Designing a minibinder against a bacterial thiamine pyrophosphate-binding protein

A phenylalanine, set in a helix beside a methionine and a tyrosine, is the most distinctive residue at this site on the target, a bacterial thiamine pyrophosphate-binding protein. The binder is a helical miniprotein of 64 residues. All the structures and binding effects here are computed, and none is measured.

Target sequence: MTTTVGQYLLDRLKDYGVRHVFGVPGDYNLEFLDLIEDDPGLEWVGNCNELNGAYASDGYGRINSMAALVTTFGVGELSAINGVAGSYAESVPVVKIVGMPSRNASINRRYMHHTLGDGEFMKFYDMYRAITVARTVLNKQNAKSEIDRVLAECALHKKPVYIGIPADVAHLSIDVSTPMIYKPKSDKKS

Starting binder: MKTYSMEEAYEILKPSLDDEDLAYFRKEVAAAPSRERAENIVRYFGLFAVPSTFDAVDSLLRLV

Here is the predicted structure of the unmutated complex.
Amino acid sequence: MTTTVGQYLLDRLKDYGVRHVFGVPGDYNLEFLDLIEDDPGLEWVGNCNELNGAYASDGYGRINSMAALVTTFGVGELSAINGVAGSYAESVPVVKIVGMPSRNASINRRYMHHTLGDGEFMKFYDMYRAITVARTVLNKQNAKSEIDRVLAECALHKKPVYIGIPADVAHLSIDVSTPMIYKPKSDKKS
Amino acid sequence: MKTYSMEEAYEILKPSLDDEDLAYFRKEVAAAPSRERAENIVRYFGLFAVPSTFDAVDSLLRLV
């Protein structure tokens, strides 16, 4: 079966019970947001800022099996980090999805050379290490295995996770020939 | 003494990168104006690998 990286992520989120996706549009997540808006099983819920999006996702994740928060790479991640840290501390399963700069498009615009070469991405990525149980950055090669792993960790631990999607990766085609097997839910409450 | 190269980092990361990543990796490392910028590019591509591979690459870069 062939799908796109972005659509595979959305389909797995729906398998975990996600029906609403919260967040803020930005330069690097617009192609991924198009997939959300085109998906009849999902509703995009735009927020005024990244912190409000994080709080809405926290609330959703407390009454649903999982929540999804979509932001973009940049300074706004500092505001969202406080909300995600709260979800970590209180064991709320929030999937933070970050639109990241595209290497291919940015070569023609020159911004990506500075971003890739100056280590700025590593700073934001490293900040989330302390407040997530799993993190990944997607490409065509790793998308299926990393999406499956990170979402499973989120569901198992009921804690936030981080998924970075470069802008030019969301629409890349992947072959997902392994059958989807519904996992038995595990209630670790006690 | 121990000496490591960008080519060694490339070979470690190669299984984790798709064709577009590999082409971009080679182009940007070759065009890097400094060793430090080349190292940041290598670490960025290391994020597509599993965590143990990322840690190995990061450690390799620090030995040079």

Each candidate makes one or more swaps in the parent sequence, meaning the best binder so far. The starting design has no reliably predicted position on the target.

The first candidate is E28→L + F48→Y. Predicted outcome: loss of affinity. The swaps remove a charge from helix 2 and add a hydroxyl to a ring in helix 3. Neither design docks convincingly, so contacts cannot explain the difference, and the start remains the parent sequence.

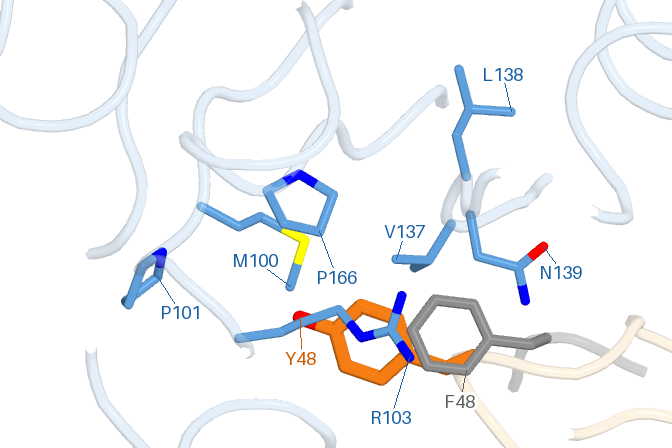
F48→Y, with the old side chain gray, the new one orange, and target residues including R103, V137, L138 and N139 blue. The close-ups each come from a single predicted structure, whose polar contacts are dashed; the text counts only contacts that most of the models share.

Consider D21→E + E28→N + Y44→N, which is predicted to worsen binding. In helix 2, one acid gets longer and another becomes a neutral amide, while helix 3 loses an aromatic ring. The placement is still uncertain, no swap can be singled out, and all three are dropped.

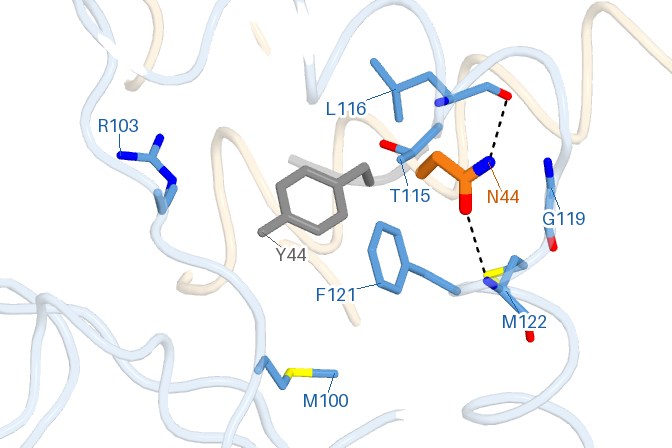
Y44→N with target residues including M100, L116, F121 and M122.

On its own, Y44→N is modelled as affinity-reducing. Asparagine offers much less surface to bury than tyrosine, which may be the cost, but without a trustworthy pose that is only a guess. The tyrosine stays.

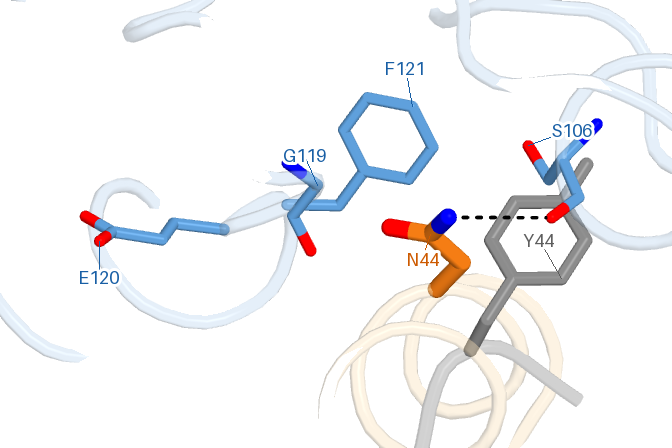
Y44→N with target residues S106, G119, E120 and F121.

Next is D21→E alone. Predicted outcome: lower affinity. This helix 2 side chain keeps its charge and grows by one methylene. There is no dependable interface to show why that hurts, and the parent sequence is unchanged.

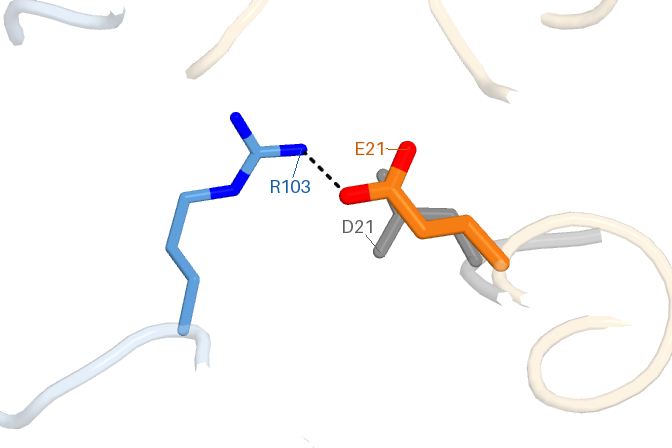
D21→E with target residue R103.

Consider F54→R, which is predicted to improve binding greatly. The binder now takes up a well-defined position. In helix 4, the new arginine forms a salt bridge with target E146 and lies against target R149, despite their like charges. Phenylalanine cannot pair with an acid, so the new charge plausibly helps settle the binder on this polar patch. As the only swap, it gets the credit and enters the parent sequence.

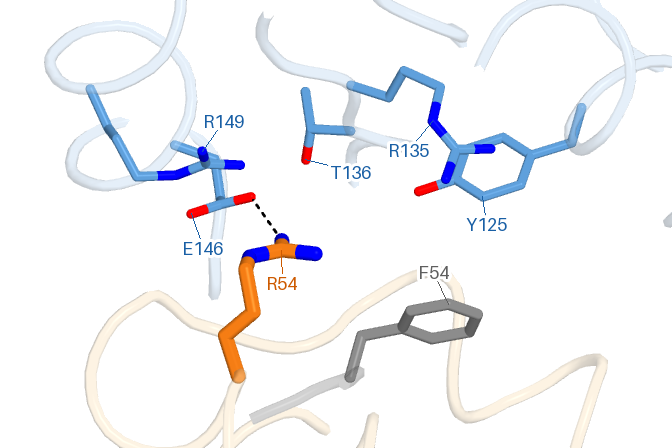
F54→R with target residues including Y125, E146 and R149.

The pair L47→G + D55→E is modelled as strongly affinity-reducing. In the parent sequence, L47 of helix 3 nestles against target F121, M122, Y125 and V137, while D55 of helix 4 has no lasting partner. With both swapped, the defined pose is gone. Glycine is the likelier culprit, since it leaves that hydrophobic patch uncovered and tends to loosen helices, but it is not tested alone. Neither swap is kept.

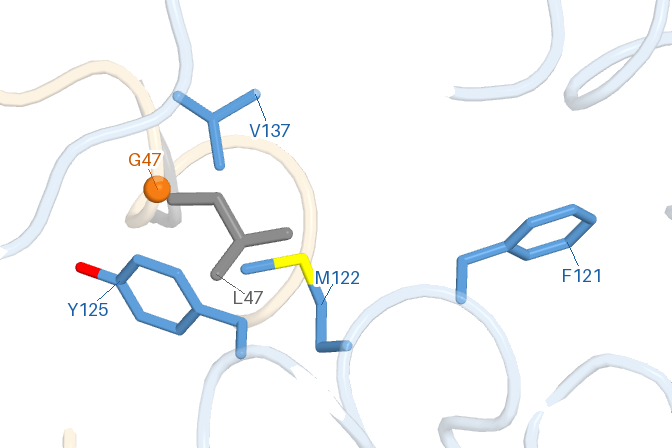
L47→G with target residues F121, M122, Y125 and V137.

For S16→Q + E20→K + R54→M, the predicted outcome is a large loss of affinity. Beforehand, S16 in helix 1 hydrogen bonds through its backbone to target N139, E20 in helix 2 has no stable contact, and R54 pairs with target E146. Afterwards the binder cannot be placed reliably. Methionine has no charge to offer that acid, which could account for the loss, though the other swaps may contribute. The parent sequence stands.

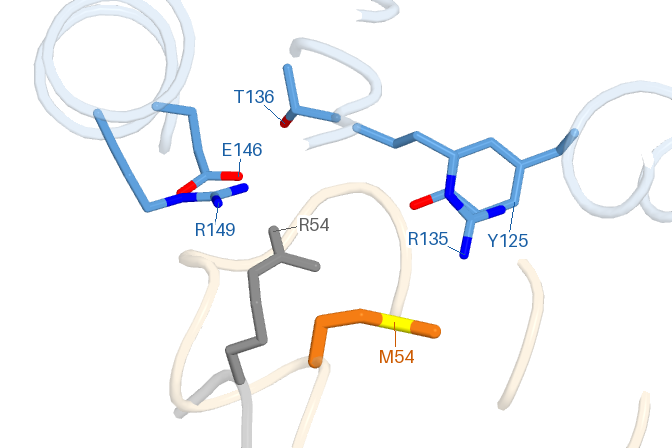
R54→M with target residues including Y125, E146 and R149.

Consider S16→N + F45→V, which is expected to weaken binding sharply. Again the docking becomes uncertain. The old contacts say little about why: S16 reaches target N139 through its backbone, and F45 in helix 3 has no consistent target contact at this stage. Asparagine and valine are both mediocre helix formers, so the binder's own shape may suffer. Both are discarded.

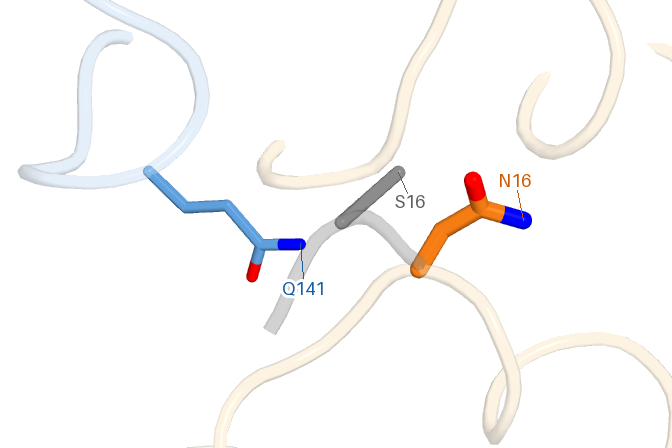
S16→N with target residue Q141.

The prediction for L47→R + A49→V is affinity-reducing. The binder shifts, and R47 still leans on target F121 and V137 but gives up M122 and Y125. Loop residue 49, which only grazed target N142 and E146, now makes a backbone hydrogen bond to N142 as binder F48 loses its own. Binder Y24 and E28 pick up target N104 and I107 respectively, while binder N40 and P51 let go of target G117 and E146. A charged side chain probably covers the hydrophobic patch less well than leucine, although the two swaps are not separated. Neither goes forward.

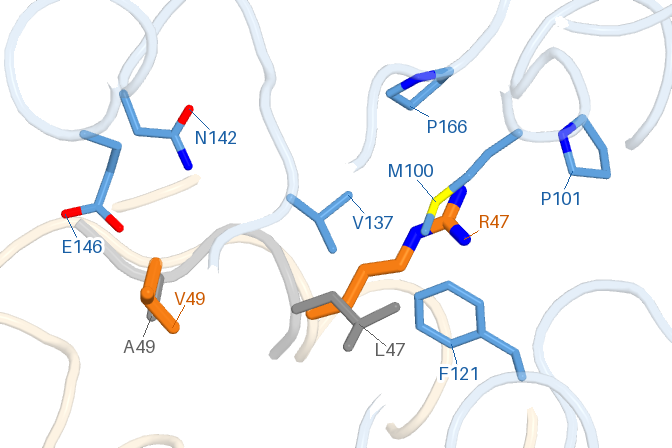
L47→R + A49→V with target residues including F121, V137, N142 and E146.

Now take Y24→M + F48→E. Predicted outcome: a steep drop in affinity. In the parent sequence, Y24 of helix 2 rests on target I107 and hydrogen bonds to its backbone, and F48 lies across target V137, L138 and N139. Methionine lacks the hydroxyl, and glutamate brings a charge where a ring covered a largely nonpolar surface. Either could explain why no clear pose remains, and both aromatics are retained.

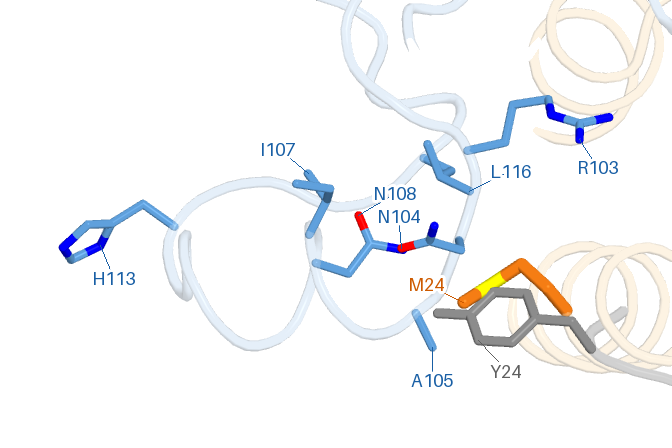
Y24→M with target residues including R103, N104, I107 and N108.

Consider E28→A + N40→E + P51→D, which is predicted to improve binding. Residue 28 goes from brushing target H113 to brushing target I107, and residue 40 in helix 3 loses its hydrogen bond to the backbone of target G117. In helix 4, P51 sat against target S145, E146 and R149; D51 keeps the R149 contact and bonds to E146 through its backbone.

The whole binder also moves. Its D18 and E20 form salt bridges with target R103 and its D21 hydrogen bonds to target N139, while its Y44 and R54 come away from target L116 and R149 respectively. The gain may come from this repositioning more than from any one new side chain. All three swaps join the parent sequence.

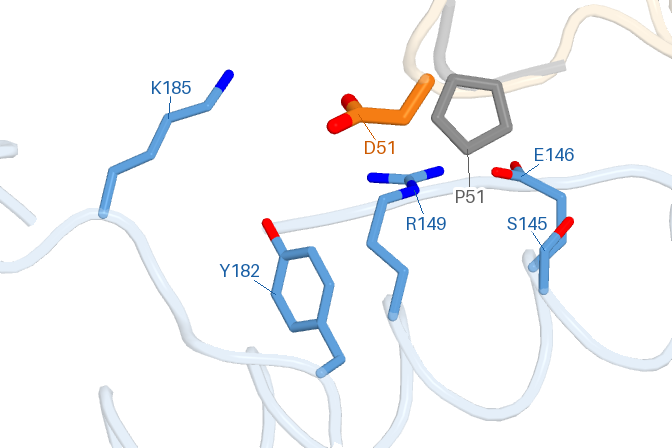
P51→D with target residues including S145, E146 and R149.

The swap D51→L is computed to be strongly affinity-reducing. Leucine makes the same contacts with target E146 and R149, so the local picture does not explain it. Farther off, binder S16 loses target N139, and binder D18 and E20 both lose target R103. New links from binder R43 to target D126 and from binder A49 to target N142 apparently do not compensate. Leucine may suit the start of helix 4 poorly and alter how the binder sits. It is not kept.

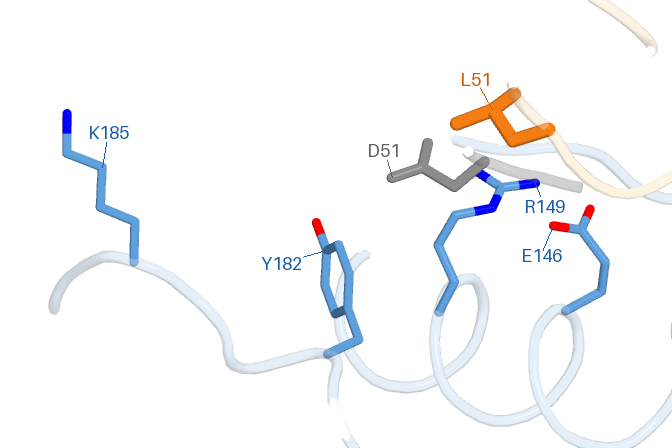
D51→L with target residues E146, R149, Y182 and K185.

For D51→P + T53→Q, the predicted outcome is a gain of affinity. The restored proline rests on target R149 without the backbone bond to E146, and residue 53, also in helix 4, has no persistent contact before or after. Elsewhere, the backbone of binder D18 bonds to target Q141, binder Y24 bonds to the backbone of target I107, and binder V50 settles on target E146. Binder E20, D21 and R43 lose contacts with target R103, N139 and M122 respectively. Proline and aspartate both suit the beginning of a helix, which could explain why leucine fares worse, but Q53 may share the credit. Both swaps are carried forward.

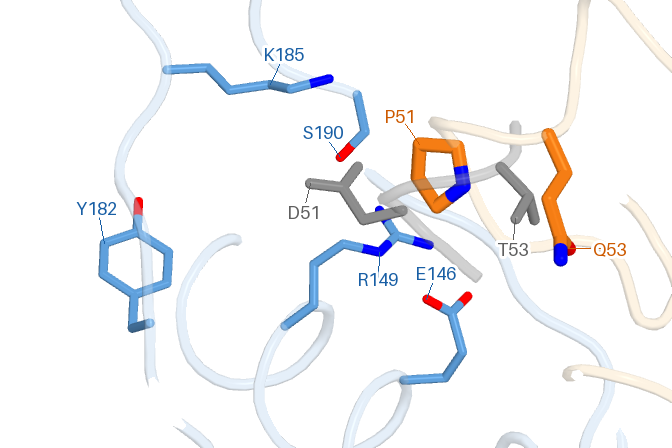
D51→P + T53→Q with target residues including E146, R149 and Y182.

Consider D18→S, which is expected to leave binding about the same. This loop residue loses its salt bridge with target R103 but keeps its backbone hydrogen bond to target Q141. That suggests this particular bridge is worth little, as is common for charge pairs exposed to water. The parent sequence keeps D18.

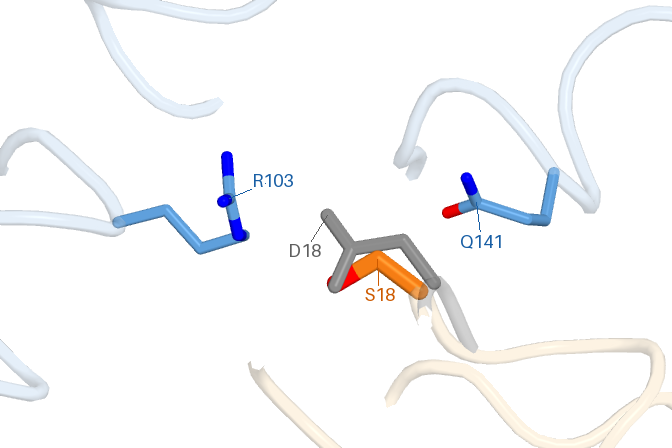
D18→S with target residues R103 and Q141.

Together, D18→N + V50→N are modelled as affinity-reducing. N18 loses both the bridge to target R103 and the bond to target Q141, which it now only skims. In the loop before helix 4, N50 hardly reaches target E146, where valine fitted closely. Since serine gives up the bridge at no clear cost, the lost backbone bond or valine contact is the likelier cause. The candidate is set aside.

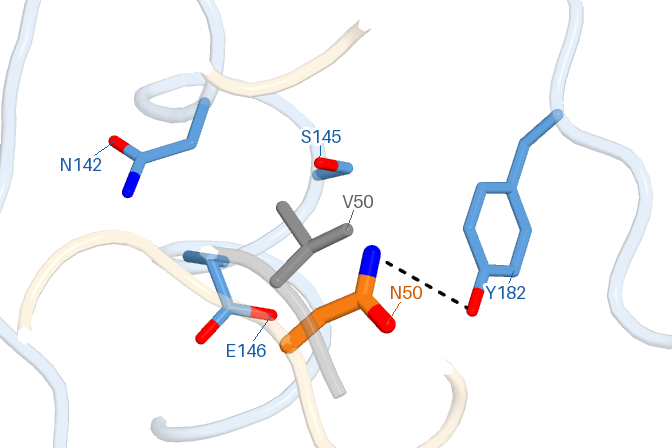
V50→N with target residues N142, S145, E146 and Y182.

Next is R37→S + R43→N + F45→K, all in helix 3. Predicted outcome: a large loss of affinity. In the parent sequence, R37 lies along target R110 and hydrogen bonds to its backbone despite the shared charge, R43 lightly contacts target M122, and F45 now sits on target I107. The candidate has no settled pose. Serine is probably too short to replace R37, and lysine is a poor partner for isoleucine, but the blame cannot be divided. None is adopted.

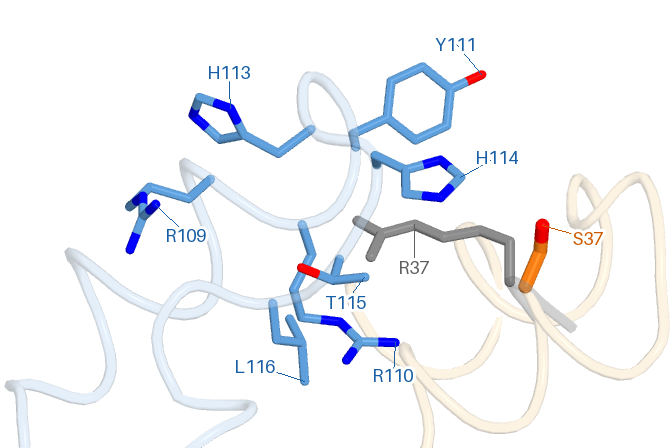
R37→S with target residues including R109, R110 and Y111.

Consider F45→P, which is predicted to make binding much worse. The ring that covered target I107 is gone, and so is any reliable docking. Unlike position 51, this one lies well past the first turn of its helix, where proline breaks backbone hydrogen bonding and could displace binder L47 and F48. F45 stays.

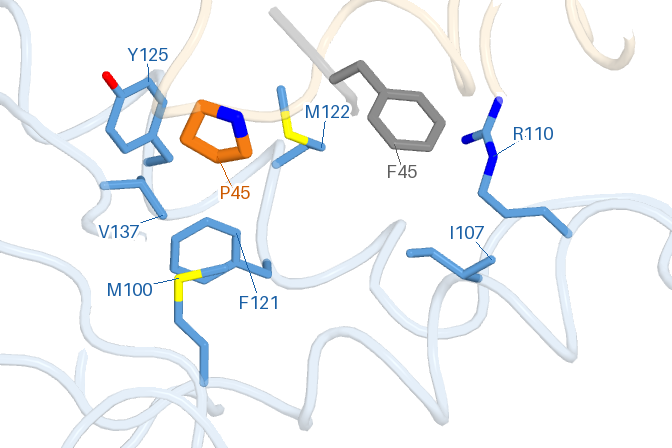
F45→P with target residues including I107, R110 and F121.

The computed verdict on Y44→F + F45→Y is affinity-reducing. The swaps move a hydroxyl from one helix 3 ring to the next. Residue 44 leaves target S106 and R110 for M112 and L116, residue 45 leaves target I107 for a glancing contact with R109, and binder Y24 loses its bond to the backbone of target I107. Each ring seems to move toward neighbours of matching polarity, at the expense of the overall fit. The parent sequence holds.

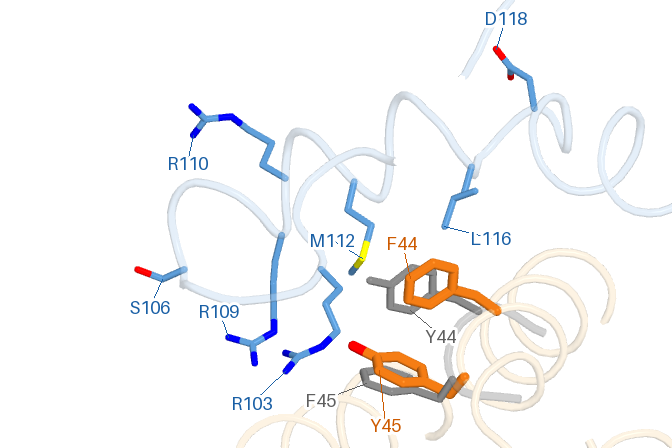
Y44→F + F45→Y with target residues including S106, R109, R110, M112 and L116.

The best design overall carries E28→A + N40→E + T53→Q + F54→R, with position 51 back at its original proline. It has a confidently modelled interface and is predicted to bind far better than the start.

Final binder: MKTYSMEEAYEILKPSLDDEDLAYFRKAVAAAPSRERAEEIVRYFGLFAVPSQRDAVDSLLRLV

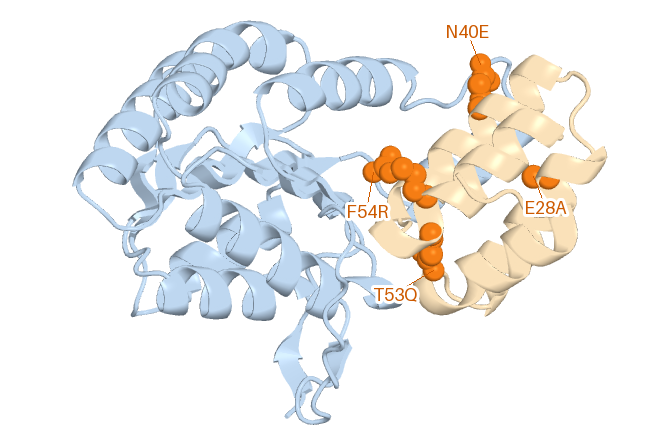
The final complex, with the target pale blue, the binder pale orange, and side chains that differ from the start as orange spheres.

For this target, the predictions favor a hydrophobic centre on binder helix 3: leucine at 47 against target F121, M122, Y125 and V137, and phenylalanine at 48 across target R103, V137, L138 and N139. Nearby they favor tyrosine at 44 against target S106 and R110, phenylalanine at 45 and tyrosine at 24 on target I107, and a long hydrogen bond donor, arginine, at 37. Most of these preferences rest on combined swaps.

Around the edge, binder residues 16 and 18 supply backbone bonds to target N139 and Q141. Binder D18 and D21 pair with target R103, though serine serves about as well at 18. Compact nonpolar side chains, V50 and P51, fit against target E146 and R149. Arginine at 54 gives the one large predicted gain, yet its salt bridge with target E146 is not among the final contacts, so that bridge may not be the whole reason.

The predictions argue against candidates that put glycine at 47, a charge at 45, 47 or 48, proline within helix 3, or leucine at 51, and against exchanging the rings at 44 and 45.